# Side-chain substitutions in a minibinder against a DUF1878 protein

Target, a DUF1878 domain-containing protein from Pueribacillus theae: MTWKKRRGKIKMSSLQDKINMLEFHNHLLLKMIDGKKFPFYALIIQKGITKKEMDDVFTLCEEVNQRFEMQQENGLVDEKPLLLHFVGMLNPKLPVKETIIALYEQNYYPALMAKLVDMINKLE

Starting design, a 67-residue minibinder: MTQPELIRLLAKQTMKTVKEGEKDVEIFLQSGDEEDRKNGRKLARFLKGNKKIIDEALDRAEELEAQ

Predicted starting complex, target first:
């Protein structure tokens, strides 16, 4: 029983050291890259988004984009529900407006993201 | 503006449009013209989808506000 607790502590401590080193290396790499070319990836790194969480963001984008394309095909255009869908399901670690702009600038779903940017700017 | 505040603003605006559209659905579905009834059914499905998004987003806003 006691050796399990000590083994768990040692493993956790060593893992924390590796995490700290990786965080430092990531910080240096961010300083070396041109964030203007990869603003979404930079945001992912800055906000500590995991691969699973990033995959979920793209799944959300795809779902909203499919709805967007269906609206265009059917002639039923109400863009507010698209923004509501995206904002309602977006990972709370990601700031809404900055994420939409970053996705647009990195050329992910550019037609959709342009509409979402326009809508969020009009709310101000 | 926080994420839950934005959700609530968008949900309110979207619900207003849904309520207006539901009145149009009733008019279209009661038409003697089959094309109008077809468009009414299209609109009804569209509005139903919007209502689902509203409900889910508002649940999310409450969850975020509880944090």
């Amino acid at each position: 029983m006691t050796w399990k607790k000590r083994r768990g502590k040692i493993k956790m401590s060593s893992l924390q050291d590796k995490i700290n080193m990786l965080e430092f290396h990531n910080h240096l790499l961010l300083k070396m890259i041109d964030g203007k070319k990869f603003p979404f990836y930079a945001l992912i790194i800055q906000k500590g988004i995991t691969k699973k969480e990033m995959d979920d963001v793209f799944t959300l984008c795809e779902e909203v984009n499919q709805r967007f394309e269906m609206q265009q095909e059917n002639g039923l255009v109400d863009e507010k529900p698209l923004l509501l869908h995206f904002v309602g399901m977006l990972n709370p670690k990601l700031p809404v407006k900055e994420t939409i702009i970053a996705l647009y600038e990195q050329n992910y779903y550019p037609a959709l993201m342009a509409k979402l940017v326009d809508m969020i700017n009009k709310l101000e | 503006m926080t994420q839950p505040e934005l959700i609530r603003l968008l949900a309110k605006q979207t619900m207003k449009t849904v309520k207006e559209g539901e009145k149009d659905v009733e008019i279209f579905l009661q038409s003697g013209d089959e094309e109008d009834r077809k468009n009414g059914r299209k609109l009804a499905r569209f509005l139903k989808g919007n209502k689902k998004i509203i409900d889910e987003a508002l649940d999310r806003a409450e969850e975020l506000e509880a944090q």

The site comprised a helical surface of the target around Lys80, Pro81, Leu84 and Val87, flanked by loops containing Leu76 to Asp78 and Leu90 to Pro95. Two binder helices lay against it. All structures and effects came from computational prediction, and none was measured. Each round was compared with the template, the best design up to that point.

## Round 1: R60Y

Predicted binding deteriorated after R60Y. Binder Arg60, on the second helix, had only grazed target Gly88, Leu90 and Pro92. The tyrosine variant could not be placed reliably, so its contacts offered no explanation. A rigid ring may have fitted less easily than a flexible chain.

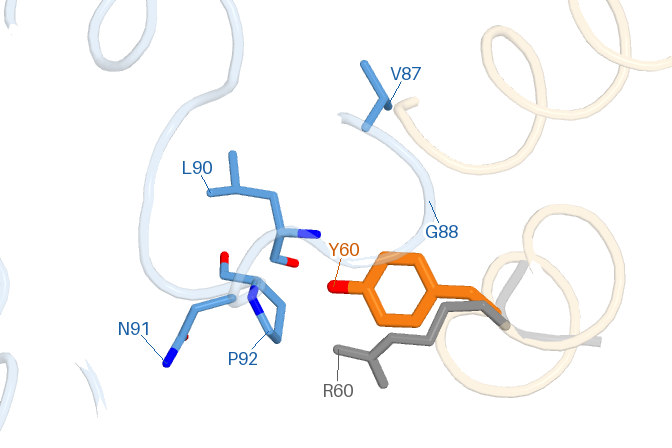
R60Y overlaid on the template pose near target Gly88, Leu90 and Pro92, with the old side chain gray, the new one orange and target residues blue. Only one of the repeated predictions is pictured each time, with dashes for its possible hydrogen bonds; some don't hold up in repeat predictions, and the text doesn't count them.

## Round 2: A11K

The computed outcome of A11K was a loss of binding. Binder Ala11, on the first helix, had rested against target Leu84, and the lysine variant had no dependable pose. A long, charged side chain probably suited this close hydrophobic contact poorly.

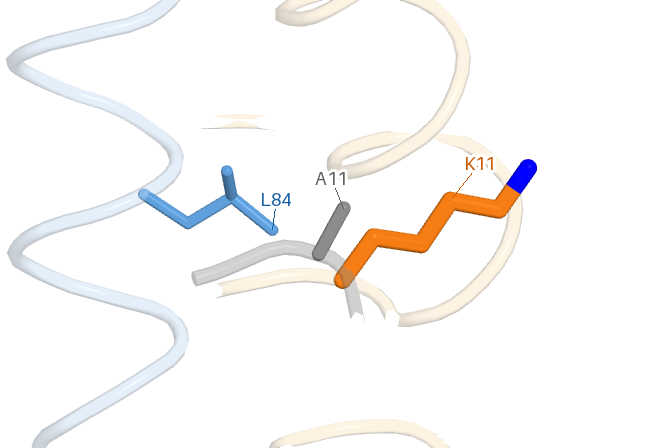
A11K overlaid on the template pose beside target Leu84.

## Round 3: A57W

For A57W, the predicted call was worse. Binder Ala57 had met target Leu84 from the second helix. The tryptophan variant's position on the target was uncertain, and its bulky indole may have needed more room than was available.

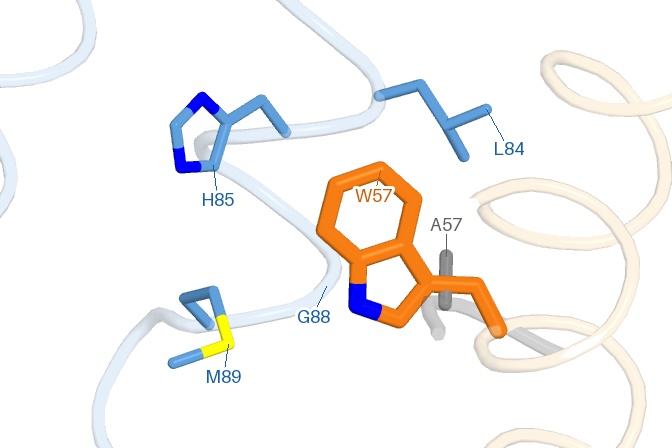
A57W with target Leu84, His85, Gly88 and Met89.

## Round 4: T14I

After T14I, the binder was predicted to bind more tightly. Binder Thr14, on the first helix, had touched only target Pro81, whereas isoleucine also reached Lys80 and Leu84. Exchanging the hydroxyl for hydrocarbon plausibly filled this largely nonpolar patch while keeping a branched shape.

Nearby, binder Ile7 gained contact with target Leu84 as Ala11 lost it, and binder Gln13 switched from packing against target Lys80 to hydrogen bonding with it. T14I was carried forward.

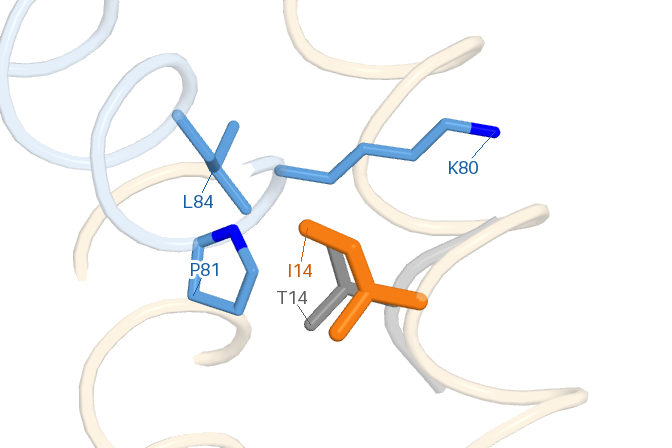
T14I with target Lys80, Pro81 and Leu84.

## Round 5: R60F

The modelled binding call for R60F was a large loss. In this template, binder Arg60 lay against target Gly88 and Met89. Phenylalanine, like tyrosine, left the complex without a reliable pose, suggesting that the difficulty lay in the ring or the removal of arginine rather than in tyrosine's hydroxyl.

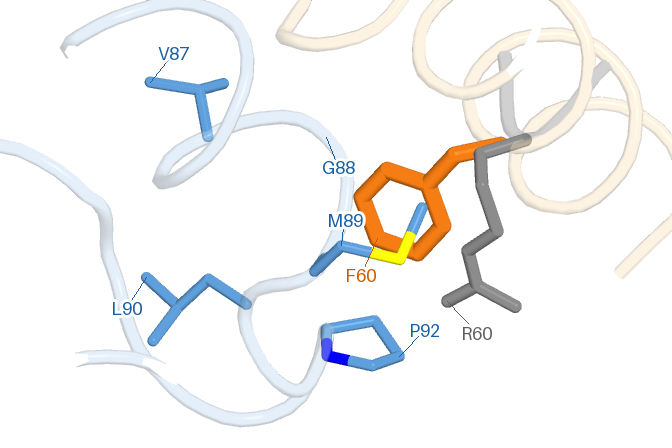
R60F overlaid on the template pose near target Gly88, Met89 and Leu90.

## Round 6: F46W

Predicted binding remained comparable after F46W. Binder Phe46, on the second helix, had contacted target Gln71, Leu76 and Asp78. Tryptophan kept the Leu76 and Asp78 contacts but lost Gln71, while binder Asn50 gained a hydrogen bond to target Arg67. This loop appeared to accept either aromatic residue, and the template retained Phe46.

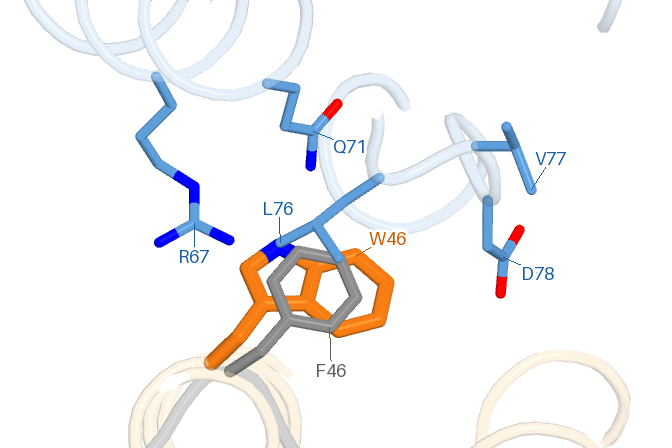
F46W with target Gln71, Leu76 and Asp78.

## Round 7: I53Y

I53Y resulted in a computed loss of binding. Binder Ile53, on the second helix, had packed against target Arg67, Leu84 and His85. Tyrosine gave up Arg67 and added a hydrogen bond to the His85 backbone.

Binder Gln3 and Leu6 gained contacts with target Val96 and Ile120, respectively. However, binder Phe46 lost target Gln71 and Asp78, and binder Asn50 lost target Pro81. The larger ring may have unseated the second helix, at a cost the new bond did not repay.

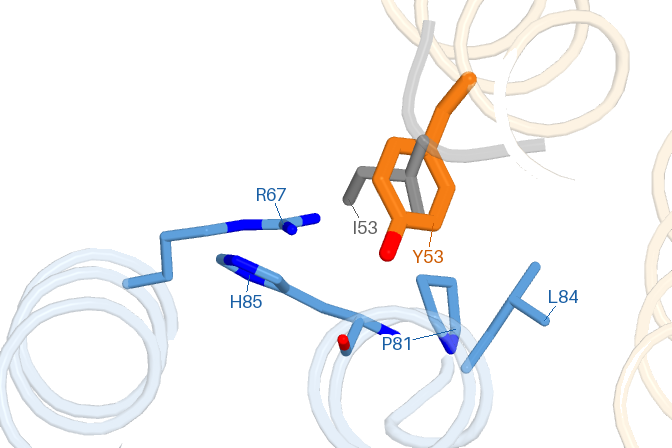
I53Y with target Arg67, Leu84 and His85.

## Round 8: Q13H

For Q13H, the prediction was far worse. Binder Gln13, on the first helix, had hydrogen bonded to target Lys80, and the histidine variant could not be positioned with confidence. Histidine can also accept a hydrogen bond, but its shorter, stiffer side chain may not have reproduced glutamine's geometry.

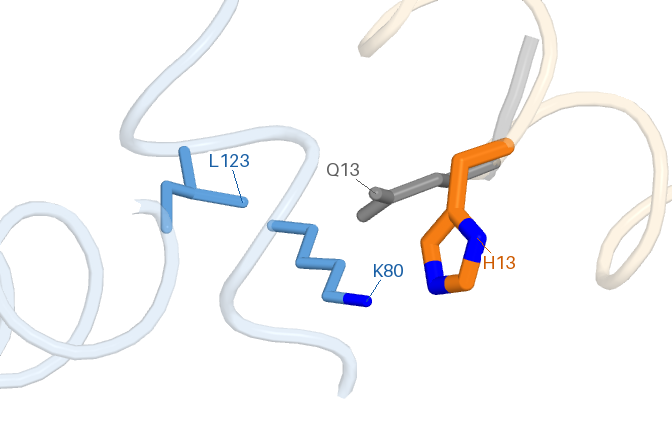
Q13H overlaid on the template pose with target Lys80 and Leu123.

## Round 9: Q3R

After Q3R, the binder was expected to bind much more tightly. Binder Gln3, at the start of the first helix, had hydrogen bonded to the backbone of target Val87 and Leu90. Arginine bonded to the backbone of Leu90 and Leu94 instead, and packed against Val87 and Val96.

Its guanidinium group probably suited the loop's backbone carbonyls, while its long stem covered the valines. The gain came although binder Ile7 lost target Val87 and binder Leu10 lost target Leu123. Q3R joined T14I in the template.

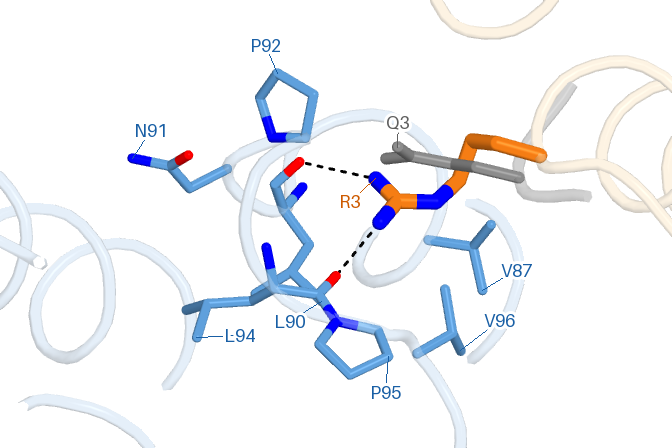
Q3R with target Val87, Leu90, Leu94 and Val96.

## Round 10: I14F

The predicted binding call for I14F was a large loss. Phenylalanine kept binder Ile14's contacts with target Lys80 and Pro81 but missed Leu84. Binder Ile7 also lost Leu84, and the bond from binder Gln13 to target Lys80 disappeared.

These changes apparently outweighed new contacts from binder Leu10 to target Val87 and Leu123, and a hydrogen bond from binder Arg60 to the target Gly88 backbone. Shape seemed to matter at position 14 as well as hydrophobicity.

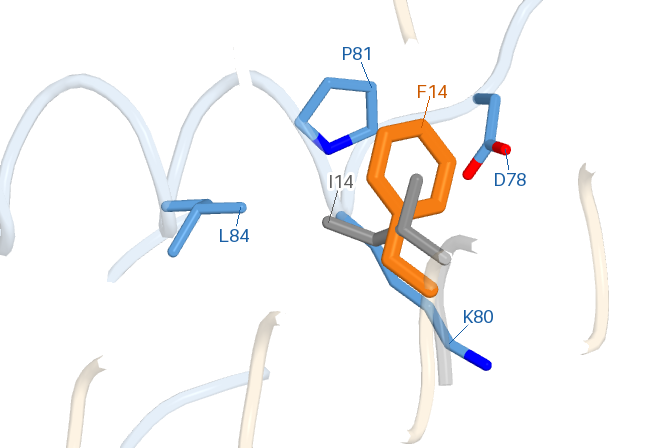
I14F with target Lys80, Pro81 and Leu84.

## Round 11: K42N

Modelled binding stayed about the same after K42N. Binder Lys42, on the second helix, had leaned on target Asn74, whereas asparagine only brushed Leu76. Binder Leu10 picked up target Leu123, and binder Phe46 picked up target Val77. This peripheral position appeared tolerant, and Lys42 was kept.

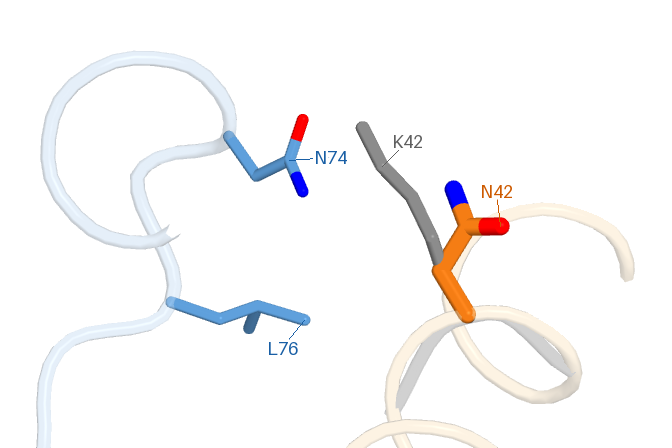
K42N with target Asn74 and Leu76.

## Round 12: R60Y

On the template carrying T14I and Q3R, the computed outcome of R60Y was a large loss of binding. Binder Arg60 had made only a glancing contact with target Gly88, and tyrosine again gave no trustworthy pose. So little contact could not explain the loss, although the result matched the earlier aromatic substitutions here.

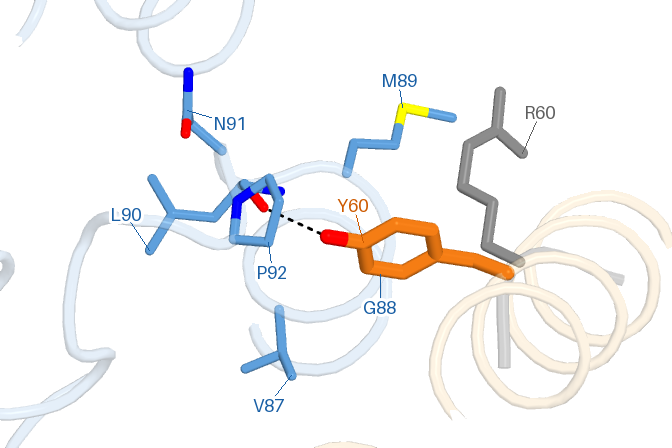
R60Y with target Gly88, Met89, Leu90 and Pro92.

## Round 13: N50Q

For N50Q, the modelled call was far worse. Binder Asn50, on the second helix, had packed against target Pro81. Glutamine, longer by a methylene group, did the same, and binder Arg60 settled against target Gly88. The contacts did not account for the decline.

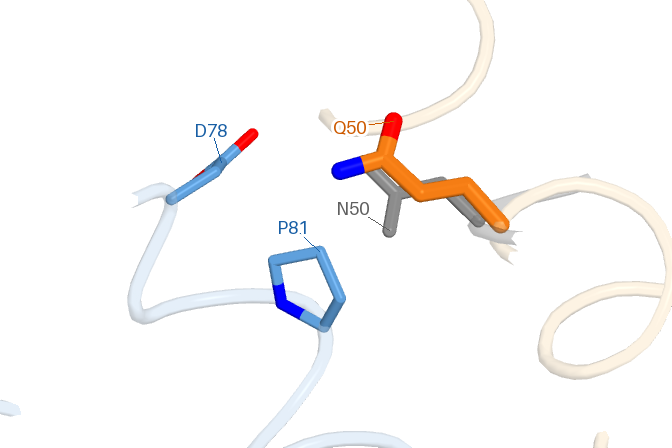
N50Q with target Asp78 and Pro81.

## Round 14: L64G

After L64G, the binder was predicted to bind much more loosely. Binder Leu64, near the end of the second helix, had rested on target Pro92, and glycine made no lasting contact. Binder Ile7 and Ile54 gained contacts with target Val87 and Leu84, respectively. The missing side chain may have contributed to the loss, as may glycine's tendency to destabilize helices.

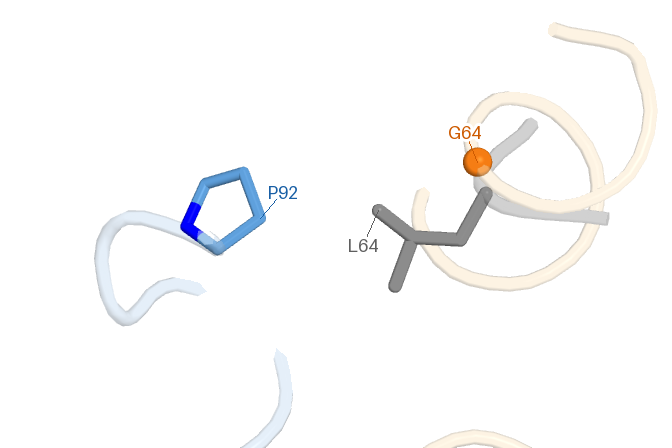
L64G beside target Pro92.

## Round 15: A57Q

The computed binding call for A57Q was a gain. Binder Ala57 had touched only target Leu84, while glutamine extended to His85 and Met89 as well. A slim, flexible side chain apparently could use space that tryptophan could not.

Binder Arg3 added a hydrogen bond to the target Val87 backbone, binder Leu10 reached Val87, and binder Phe46 reached target Val77. Binder Ile53 lost target His85, and binder Leu64 lost target Pro92, which suggested that the Pro92 contact alone did not explain the L64G result. A57Q entered the template.

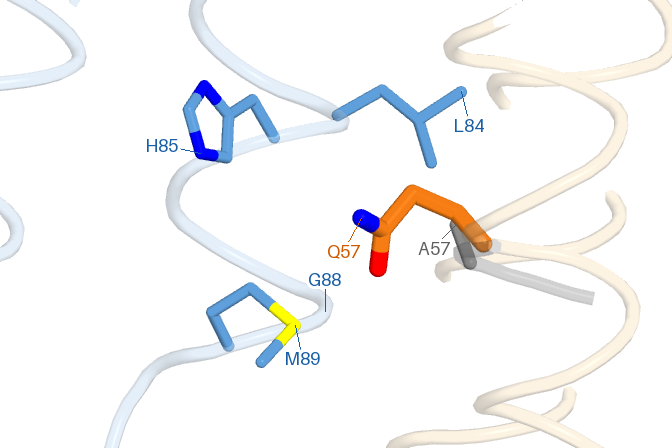
A57Q with target Leu84, His85 and Met89.

## Round 16: I14R

Predicted binding deteriorated sharply after I14R. Binder Ile14 had packed against target Lys80, Pro81 and Leu84, and the arginine variant yielded no credible pose. A long, positively charged residue was probably ill suited to a nonpolar patch bordered by a lysine. The template was unchanged.

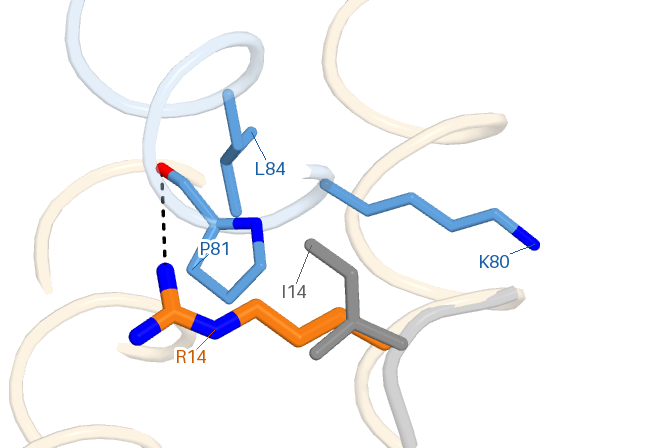
I14R with target Lys80, Pro81 and Leu84.

## Final design: Q3R, T14I and A57Q

The best design overall came from round 15. Its predicted binding was far better than that of the starting design, and its interface was modelled with confidence.

Final sequence: MTRPELIRLLAKQIMKTVKEGEKDVEIFLQSGDEEDRKNGRKLARFLKGNKKIIDEQLDRAEELEAQ

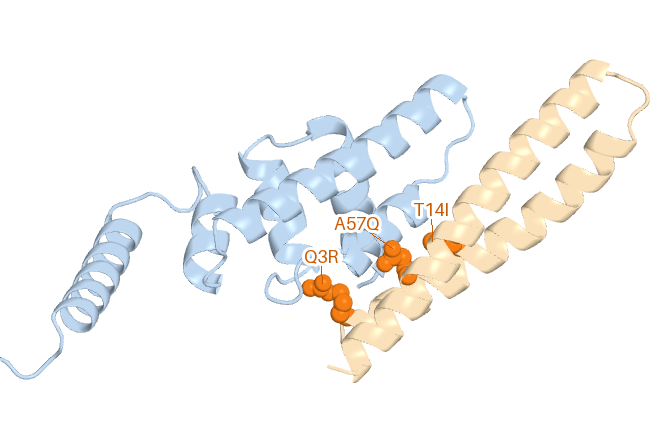
The final complex, with the target pale blue, the binder pale orange and the side chains that differ from the start as orange spheres.

## What the predictions favored at this site

The predictions favored aliphatic packing around target Leu84, which was contacted by binder Ile7, Leu10, Ile14, Ile53 and Gln57. Binder Leu6 and Leu10 also covered target Val87. Isoleucine outperformed threonine, phenylalanine and arginine at binder position 14, and tyrosine at position 53. At position 57, glutamine did better than alanine, and tryptophan did worse.

Around this core, the predictions favored flexible polar side chains on the binder. Arg3, the largest gain, bonded to the backbone of target Val87, Leu90 and Leu94. Gln13 bonded to target Lys80, and Arg60 to the target Gly88 backbone. Against the target's Leu76 loop, binder position 46 accepted phenylalanine or tryptophan, and position 42 accepted lysine or asparagine.

The predictions argued against aromatic rings at binder positions 13, 14, 53, 57 and 60, and against long, positively charged residues at 11 and 14. They also favored keeping Asn50 over glutamine and Leu64 over glycine, for reasons the contacts left unresolved.